Nanobody variants against bacterial ribosome hibernation promoting factor

A tyrosine on one helix of ribosome hibernation promoting factor marks the site studied here, with alanine, aspartate and lysine neighbours and a second tyrosine on another helix. The binder is a 114-residue nanobody. No binding was measured: every structure and outcome below comes from a prediction model.

Target sequence: MNIAITFRQMDATEAVKGYATDKITKLQKFLRQPMQTQVTVSCQNREHTVEVDLHSGTQRFHAHEASDDMYASIDKVVDKLERQIRAHKDNKKGAERASERLLTPTEDD

Starting nanobody: QVQLQESGGGLVQAGGSLRLSCAASGSISRPDAMGWYRQAPGKQREFVAISPRTGATYAGSVKGRFTISRDNAKNTVYLQMNSLEPEDTAVYYCNVDWRLIDYWGQGTQVTVSA

Structure prediction before any mutation:
Amino acid sequence: MNIAITFRQMDATEAVKGYATDKITKLQKFLRQPMQTQVTVSCQNREHTVEVDLHSGTQRFHAHEASDDMYASIDKVVDKLERQIRAHKDNKKGAERASERLLTPTEDD
Amino acid sequence: QVQLQESGGGLVQAGGSLRLSCAASGSISRPDAMGWYRQAPGKQREFVAISPRTGATYAGSVKGRFTISRDNAKNTVYLQMNSLEPEDTAVYYCNVDWRLIDYWGQGTQVTVSA
């Protein structure tokens, strides 16, 4: 697992780094392969933007959010990524169950 | 200009509790986030907990045992530490984000004996 955070148009802060890192790290529990994550954080004209590119094995997810509160933007982008990851997981599980109905023996899960 | 004063550290036996506090002084109003980091001897400083304007997040090693809270009228953040373990022994640092600038306290020692 690797999380790289880039600050654009603002100075880096440990508070933002810590909050973003901890919230994003918790997405790993929904992913089978170690995640590789690039986070870009910026603030311009009181607009606090967070953009995330997340890779796990062959899976790729991307989200961005902006608001007047950096920590709110982080919360929103993490929620967006979690929804994308969960939706992808559910589609994959449905395909496996359809394969099982064709009487091909496989290990469950 | 801005000063952070931590208090509440000390020596406690395993299973015990401590409450840390950190008061921000100076011209600070409505910090964007207030939180805690810690550093054990020979280790890197690590994240413990942070409370932005809404919500809170905790490091996995302390979740369920530690609770962060804020008194906005006093610009003060608290860390209630329950079920302390020797591995919690560290210097605890207050961290305040105000207008996207970090402010740090001097640290308070917490020692948990077996």

Numbering is sequential along each chain, not by an antibody scheme. Each trial changes the best design so far, called the parent, and is compared with it. Changes are always in the binder.

Trial 1. Alanine 33 to threonine in CDR1, and asparagine 95 to arginine in CDR3. Ala33 rests on target Tyr71, and Asn95 grazes target Ala15. With both changes in place, the binder is predicted to bind far more loosely, and the parent stays. The model finds no reliable pose. Both side chains grow, so crowding is plausible, though either could be responsible.

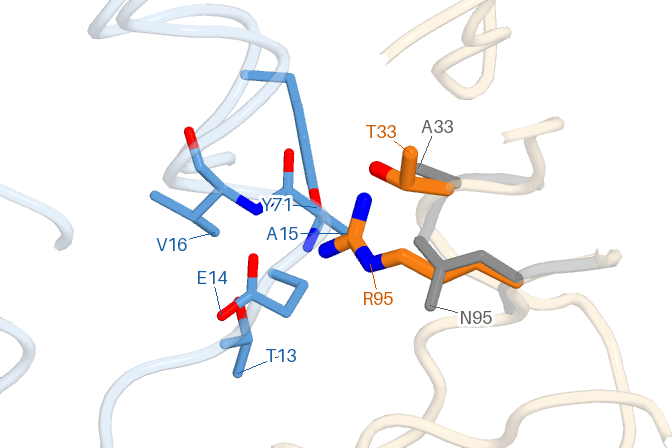
Asparagine 95 to arginine and alanine 33 to threonine on the parent's pose, near target Glu14, Ala15 and Tyr71, with old side chains gray, new ones orange and target residues blue. Each close-up shows one of several predicted models, with close polar atoms joined by dashes; some don't hold up in repeat predictions, and the text doesn't count them.

Trial 2. Proline 52 to leucine in CDR2, and aspartate 97 to valine in CDR3. Pro52 lies against target Tyr19 and Tyr71; Asp97 contacts target Ala15 and hydrogen-bonds to Tyr71. Against the parent, predicted binding is much weaker, and the pair is dropped. The docking is uncertain. Valine cannot make aspartate's side-chain hydrogen bonds, and leucine may be too bulky by the tyrosines.

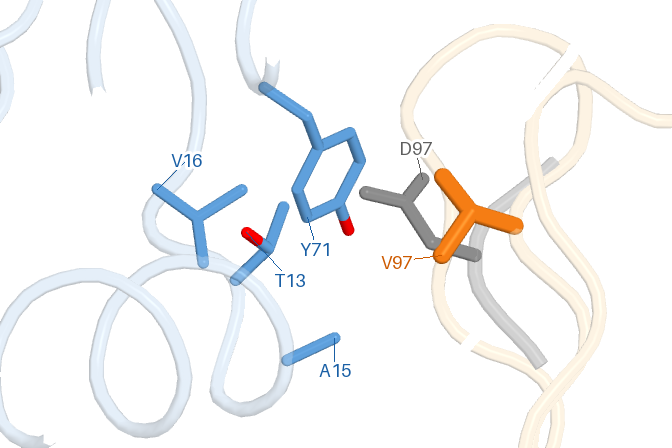
Aspartate 97 to valine, with target Thr13, Ala15, Val16 and Tyr71.

Trial 3. Threonine 57 to aspartate in CDR2. Thr57 sits against target Tyr19 and Asp22 and hydrogen-bonds to Asp22 and Lys26. The computed outcome is a greatly destabilized complex, so the parent stands. No dependable pose emerges. The likely reason is that a hydroxyl able to donate a hydrogen bond gives way to a negative charge beside the target's negative Asp22.

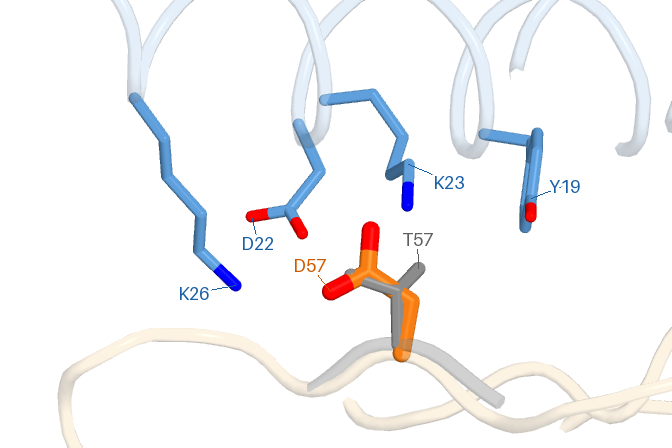
Threonine 57 to aspartate on the parent's pose, with target Tyr19, Asp22, Lys23 and Lys26.

Trial 4. Threonine 57 to asparagine, replacing the same link to target Asp22 and Lys26. Applied to this binder, the change is predicted to be detrimental, and it is not kept. Asn57 contacts target Tyr19 and Lys23 and still hydrogen-bonds to Asp22, but the Lys26 bond goes, and binder Phe47 leaves target Gly18. A neutral amide seems easier to accommodate than aspartate, yet fits less well than the compact threonine.

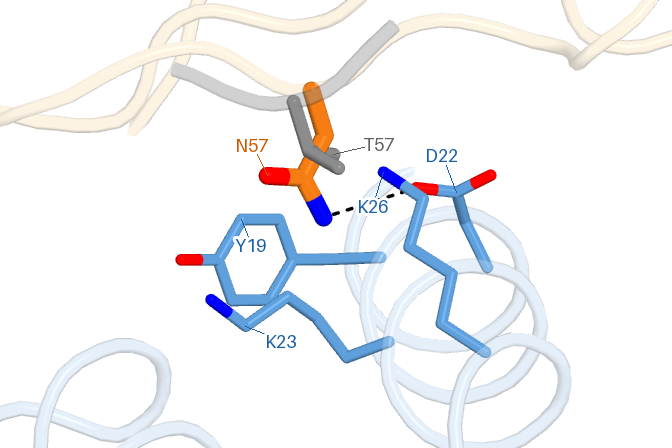
Threonine 57 to asparagine, with target Tyr19, Asp22, Lys23 and Lys26.

Trial 5. Isoleucine 50 to tryptophan in CDR2. Ile50 covers target Ala15 and Tyr19. If tryptophan is introduced, binding is expected to weaken sharply, so isoleucine stays. The model cannot place the variant with confidence. The indole ring is probably too large for the space against this helix.

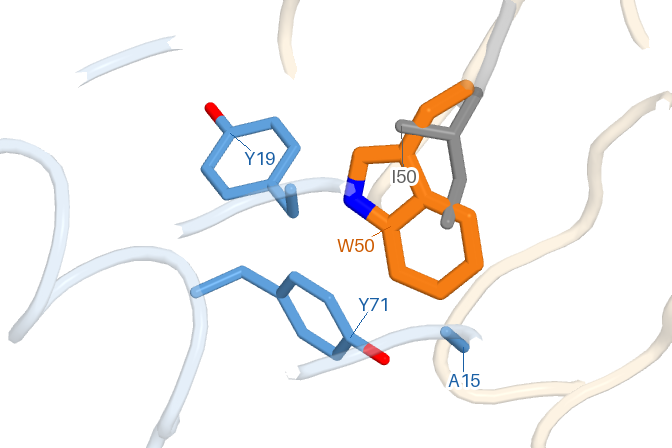
Isoleucine 50 to tryptophan on the parent's pose, with target Ala15, Tyr19 and Tyr71.

Trial 6. Aspartate 97 to glutamate, leucine 100 to aspartate and aspartate 102 to serine, all in CDR3. Asp97 hydrogen-bonds to target Tyr71, Leu100 lies on target Met10, Cys43 and His48, and Asp102 hydrogen-bonds to the target backbone at Glu14 and Ala15. Carrying these changes, the binder is severely impaired in predicted binding, and the parent remains. Its pose is unresolved. Altering both aspartates may disrupt their hydrogen bonds, while position 100 brings charge to a largely nonpolar patch.

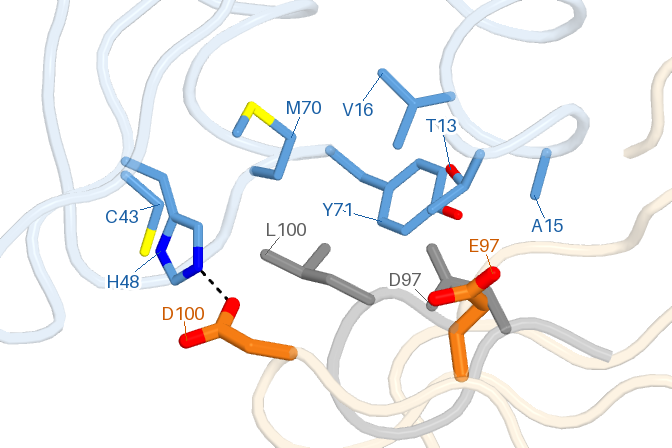
Leucine 100 to aspartate and aspartate 97 to glutamate, with target residues including Ala15, Cys43, His48 and Tyr71.

Trial 7. Isoleucine 50 to tryptophan, and threonine 57 to histidine. Both old residues touch target Tyr19, and Thr57 also bonds to target Asp22 and Lys26. With this pair, the binder is modelled to hold the target far more loosely, and neither change is kept. No trustworthy pose appears. Tryptophan alone does this in trial 5, so little can be learned about histidine.

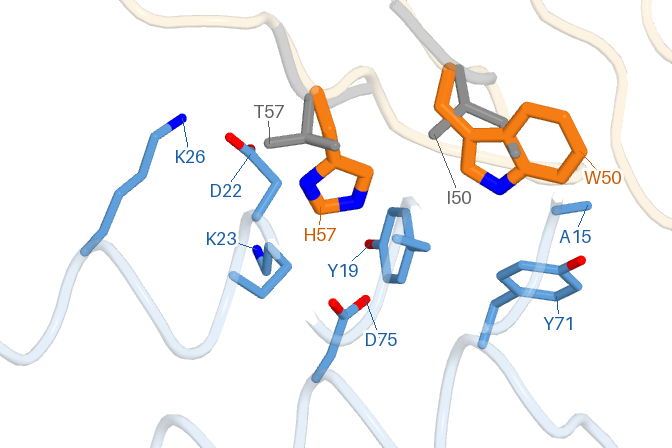
Threonine 57 to histidine and isoleucine 50 to tryptophan on the parent's pose, near target Ala15, Tyr19, Asp22 and Lys26.

Trial 8. Tyrosine 58 to arginine in CDR2. Tyr58 hydrogen-bonds through its backbone to target Lys26. Relative to the parent, predicted binding is stronger, and this variant becomes the parent. Arg58 makes no lasting contact with the target, and binder Thr57 loses its packing on target Tyr19 and Asp22 and its hydrogen bond to Asp22. The contacts do not explain the gain.

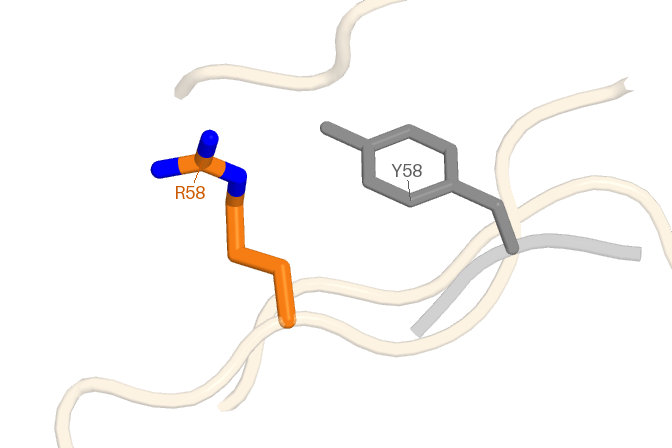
Tyrosine 58 to arginine, with the parent laid onto the variant's pose and no target residue near enough to draw.

Trial 9. Isoleucine 50 to valine and glycine 55 to aspartate in CDR2, and isoleucine 101 to leucine in CDR3. Ile50 covers target Ala15 and Tyr19, Gly55 has no persistent contact, and Ile101 brushes target Thr13. The predicted result is a much less stable complex, so the parent is retained. Val50 keeps Tyr19 but loses Ala15, Asp55 and Leu101 add no contact, and binder Arg58 approaches the like-charged target Lys23. Lost packing and repulsion may both contribute.

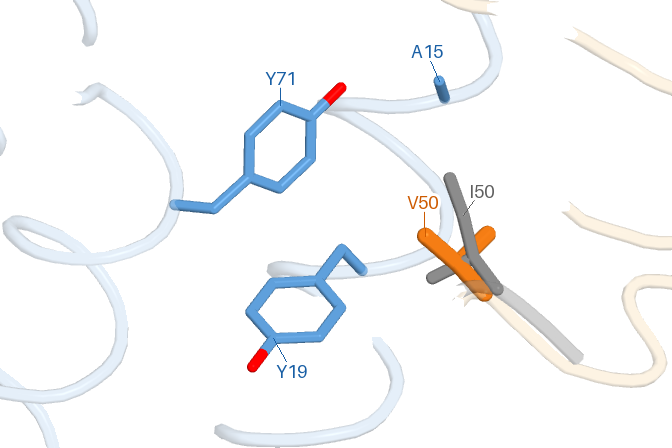
Isoleucine 50 to valine, with target Ala15, Tyr19 and Tyr71.

Trial 10. Leucine 100 to serine. Leu100 lies on target Met10, Cys43 and His48. In this binder, the change is predicted to be about neutral, and the parent keeps leucine. Ser100 only skims target Met10, Thr13 and His48. Giving up the packing costs little, which suggests that this patch contributes only modestly.

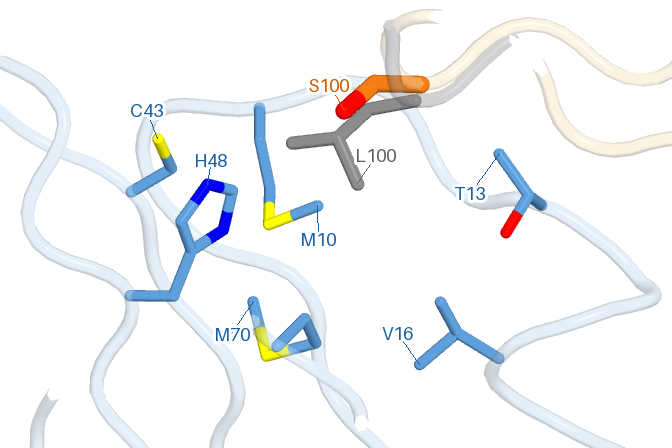
Leucine 100 to serine, with target residues including Met10, Thr13, Cys43 and His48.

Trial 11. Threonine 57 to asparagine, now beside Arg58. In this parent, Thr57 has no stable target contact. If the change is made, binding is expected to weaken, so threonine stays. Asn57 makes no stable contact either. Binder Arg58 gains packing on target Tyr19 and a salt bridge to Asp22, while binder Asp32 nears the like-charged target Asp69. That repulsion or an altered loop shape may matter, but the contacts give no clear explanation.

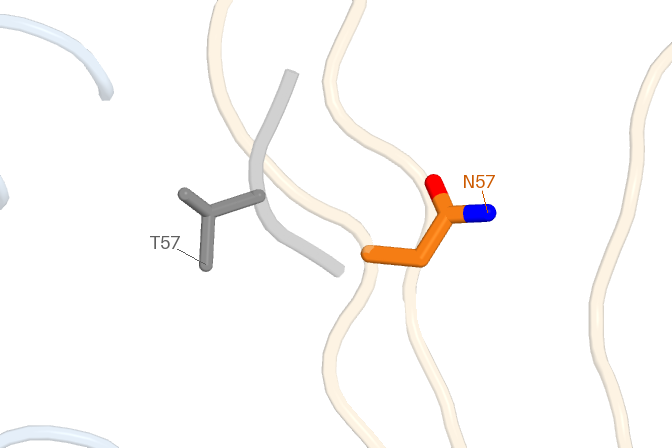
Threonine 57 to asparagine, with the parent laid onto the variant's pose and no target residue within drawing range.

Trial 12. Proline 52 to glycine, and arginine 58 to methionine. Pro52 lies against target Tyr19 and Tyr71, while Arg58 has no lasting contact. Carrying both, the binder is improved in predicted binding and becomes the parent. Gly52 only grazes the tyrosines, and binder Tyr37 loses packing on target Glu14. However, the Met58 backbone hydrogen-bonds to target Lys26, the binder's Ala56 backbone bonds to target Tyr19 and Lys23, and Thr57 returns to Tyr19. Glycine's flexibility may let CDR2 settle on the helix, and methionine removes a positive charge near the target's lysines; neither effect is isolated.

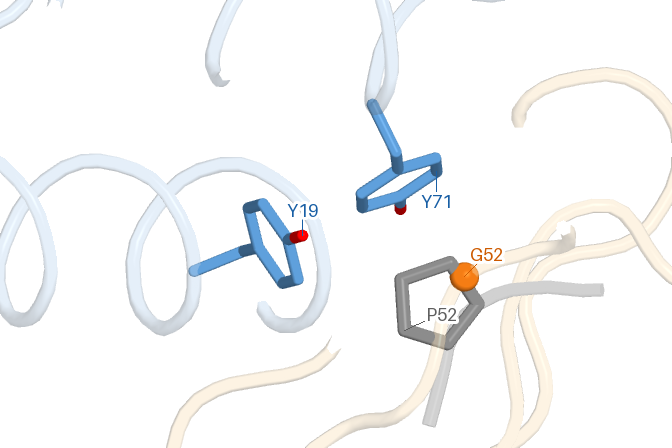
Proline 52 to glycine, with target Tyr19 and Tyr71.

Trial 13. Glycine 52 to aspartate, leucine 100 to isoleucine and aspartate 102 to glutamate. Gly52 skims the target tyrosines, Leu100 lies on target Met10, Cys43 and His48, and Asp102 bonds to the target backbone at Glu14 and Ala15. With these changes, the binder is predicted to bind much more loosely, and the parent stands. No credible pose is found. Since position 100 tolerates serine, charge beside the tyrosines or a longer acid at 102 seems the likelier cause.

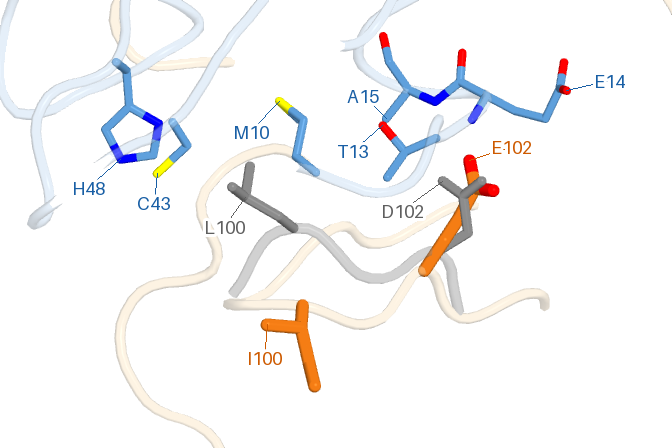
Leucine 100 to isoleucine and aspartate 102 to glutamate on the parent's pose, near target Met10, Glu14, Ala15 and Cys43.

Trial 14. Isoleucine 50 to phenylalanine, and asparagine 95 to serine. Ile50 covers target Ala15 and Tyr19, and Asn95 lightly touches target Glu14 and Ala15. Compared with the parent, computed binding is far weaker, and both are discarded. The pose is uncertain. An aromatic ring may again crowd position 50, although serine could share the blame.

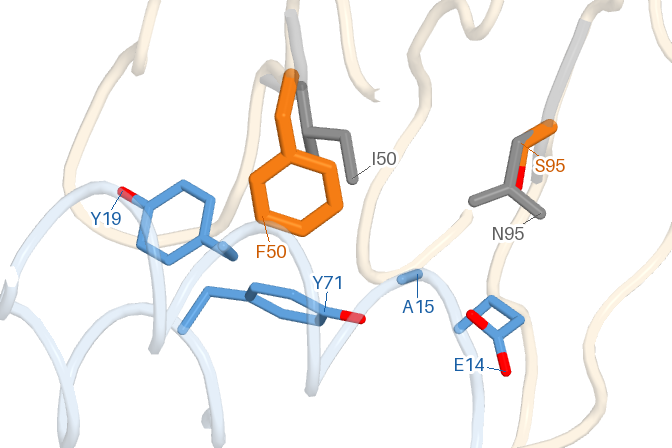
Isoleucine 50 to phenylalanine and asparagine 95 to serine on the parent's pose, with target Glu14, Ala15, Tyr19 and Tyr71.

Trial 15. Isoleucine 50 to arginine and arginine 53 to glutamine, both in CDR2. Ile50 rests on target Ala15 and Tyr19, and Arg53 just reaches target Asp69. The modelled outcome is a heavily destabilized complex, so the parent remains. The model settles on no reliable docking. A long, charged side chain probably suits this nonpolar contact poorly, and glutamine forfeits any attraction to Asp69.

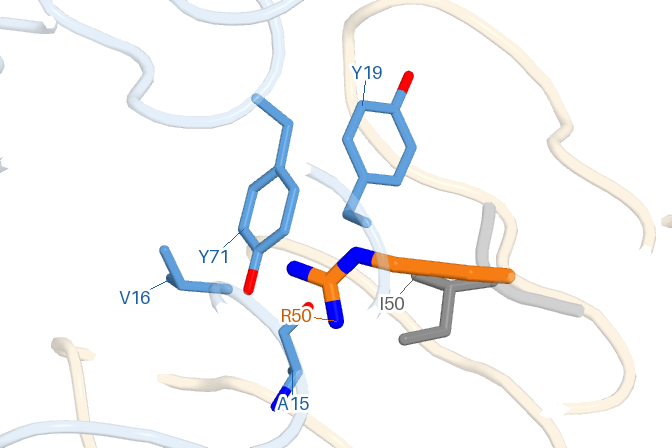
Isoleucine 50 to arginine on the parent's pose, with target Ala15, Val16, Tyr19 and Tyr71.

Trial 16. Aspartate 32 to asparagine in CDR1, isoleucine 50 to leucine and asparagine 95 to leucine. Asp32 contacts target Tyr71, Ile50 covers target Ala15 and Tyr19, and Asn95 grazes target Glu14 and Ala15. Applied together, the changes are predicted to benefit binding, and the variant becomes the parent. Asn32 and Leu50 keep their predecessors' contacts, and Leu95 now packs against Glu14 and Ala15, though binder Arg45 loses a salt bridge to Glu14. Fuller nonpolar cover of Ala15 and less negative charge near target Asp69 may help, but no single change can be credited.

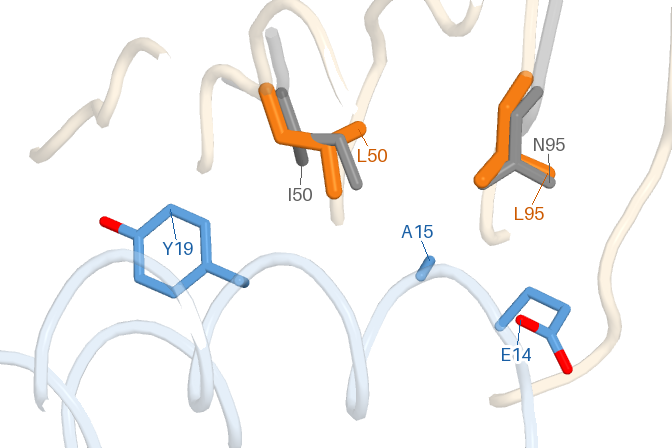
Isoleucine 50 to leucine and asparagine 95 to leucine, with target Glu14, Ala15 and Tyr19.

Trial 17. Leucine 50 to alanine, threonine 57 to leucine and aspartate 102 to asparagine. Leu50 covers target Ala15 and Tyr19, Thr57 hydrogen-bonds to target Asp22 and Lys26, and Asp102 bonds to the target backbone at Glu14 and Ala15. If these are introduced, binding is expected to fall steeply, so the parent is kept. No firm pose results. The variant gives up nonpolar bulk, a hydroxyl and a charge at once, and any of these could matter.

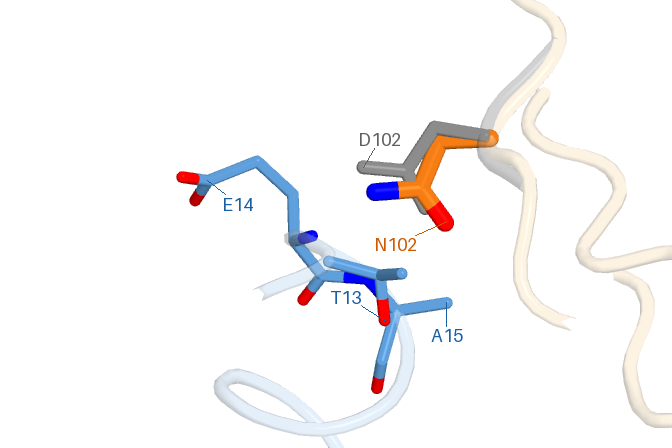
Aspartate 102 to asparagine on the parent's pose, with target Thr13, Glu14 and Ala15.

The best design overall comes from trial 16 and differs from the start by Asn32, Leu50, Gly52, Met58 and Leu95. Its interface is confidently modelled, and its predicted binding is far better than the starting nanobody's.

Final nanobody: QVQLQESGGGLVQAGGSLRLSCAASGSISRPNAMGWYRQAPGKQREFVALSGRTGATMAGSVKGRFTISRDNAKNTVYLQMNSLEPEDTAVYYCLVDWRLIDYWGQGTQVTVSA

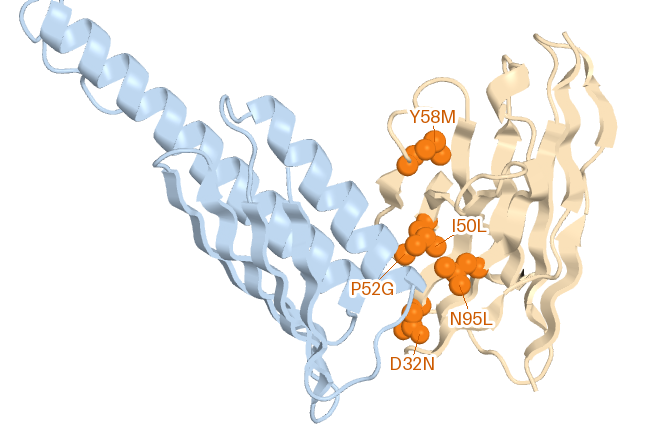
The whole final complex, with the target pale blue, the binder pale orange and side chains that differ from the start as orange spheres.

The predictions favor a binder that follows the target helix from Glu14 to Lys26 while also touching Tyr71. Over target Ala15 and Tyr19, they favor a medium aliphatic side chain at binder position 50, leucine or isoleucine, with leucine at 95 alongside. Near target Asp22 and Lys26, they favor threonine at 57 over asparagine and especially aspartate. The best design pairs Gly52 with Met58, and the backbones of binder residues 56 and 58 hydrogen-bond to the helix.

Binder Asp97 bonds to target Tyr71, and Asp102 to the backbone at Glu14 and Ala15, where a carboxylate suits the exposed amides of a helix start. Both look worth keeping, although neither is changed alone. Binder Asn32 and Ala33 complete the contact with Tyr71, framework Tyr37, Phe47 and Trp104 support the helix, and position 100 tolerates serine. The clearest things to avoid are tryptophan at 50 and negative charge at 57. Valine, alanine, phenylalanine and arginine at 50 also appear only in designs predicted to be far weaker, though always alongside other changes.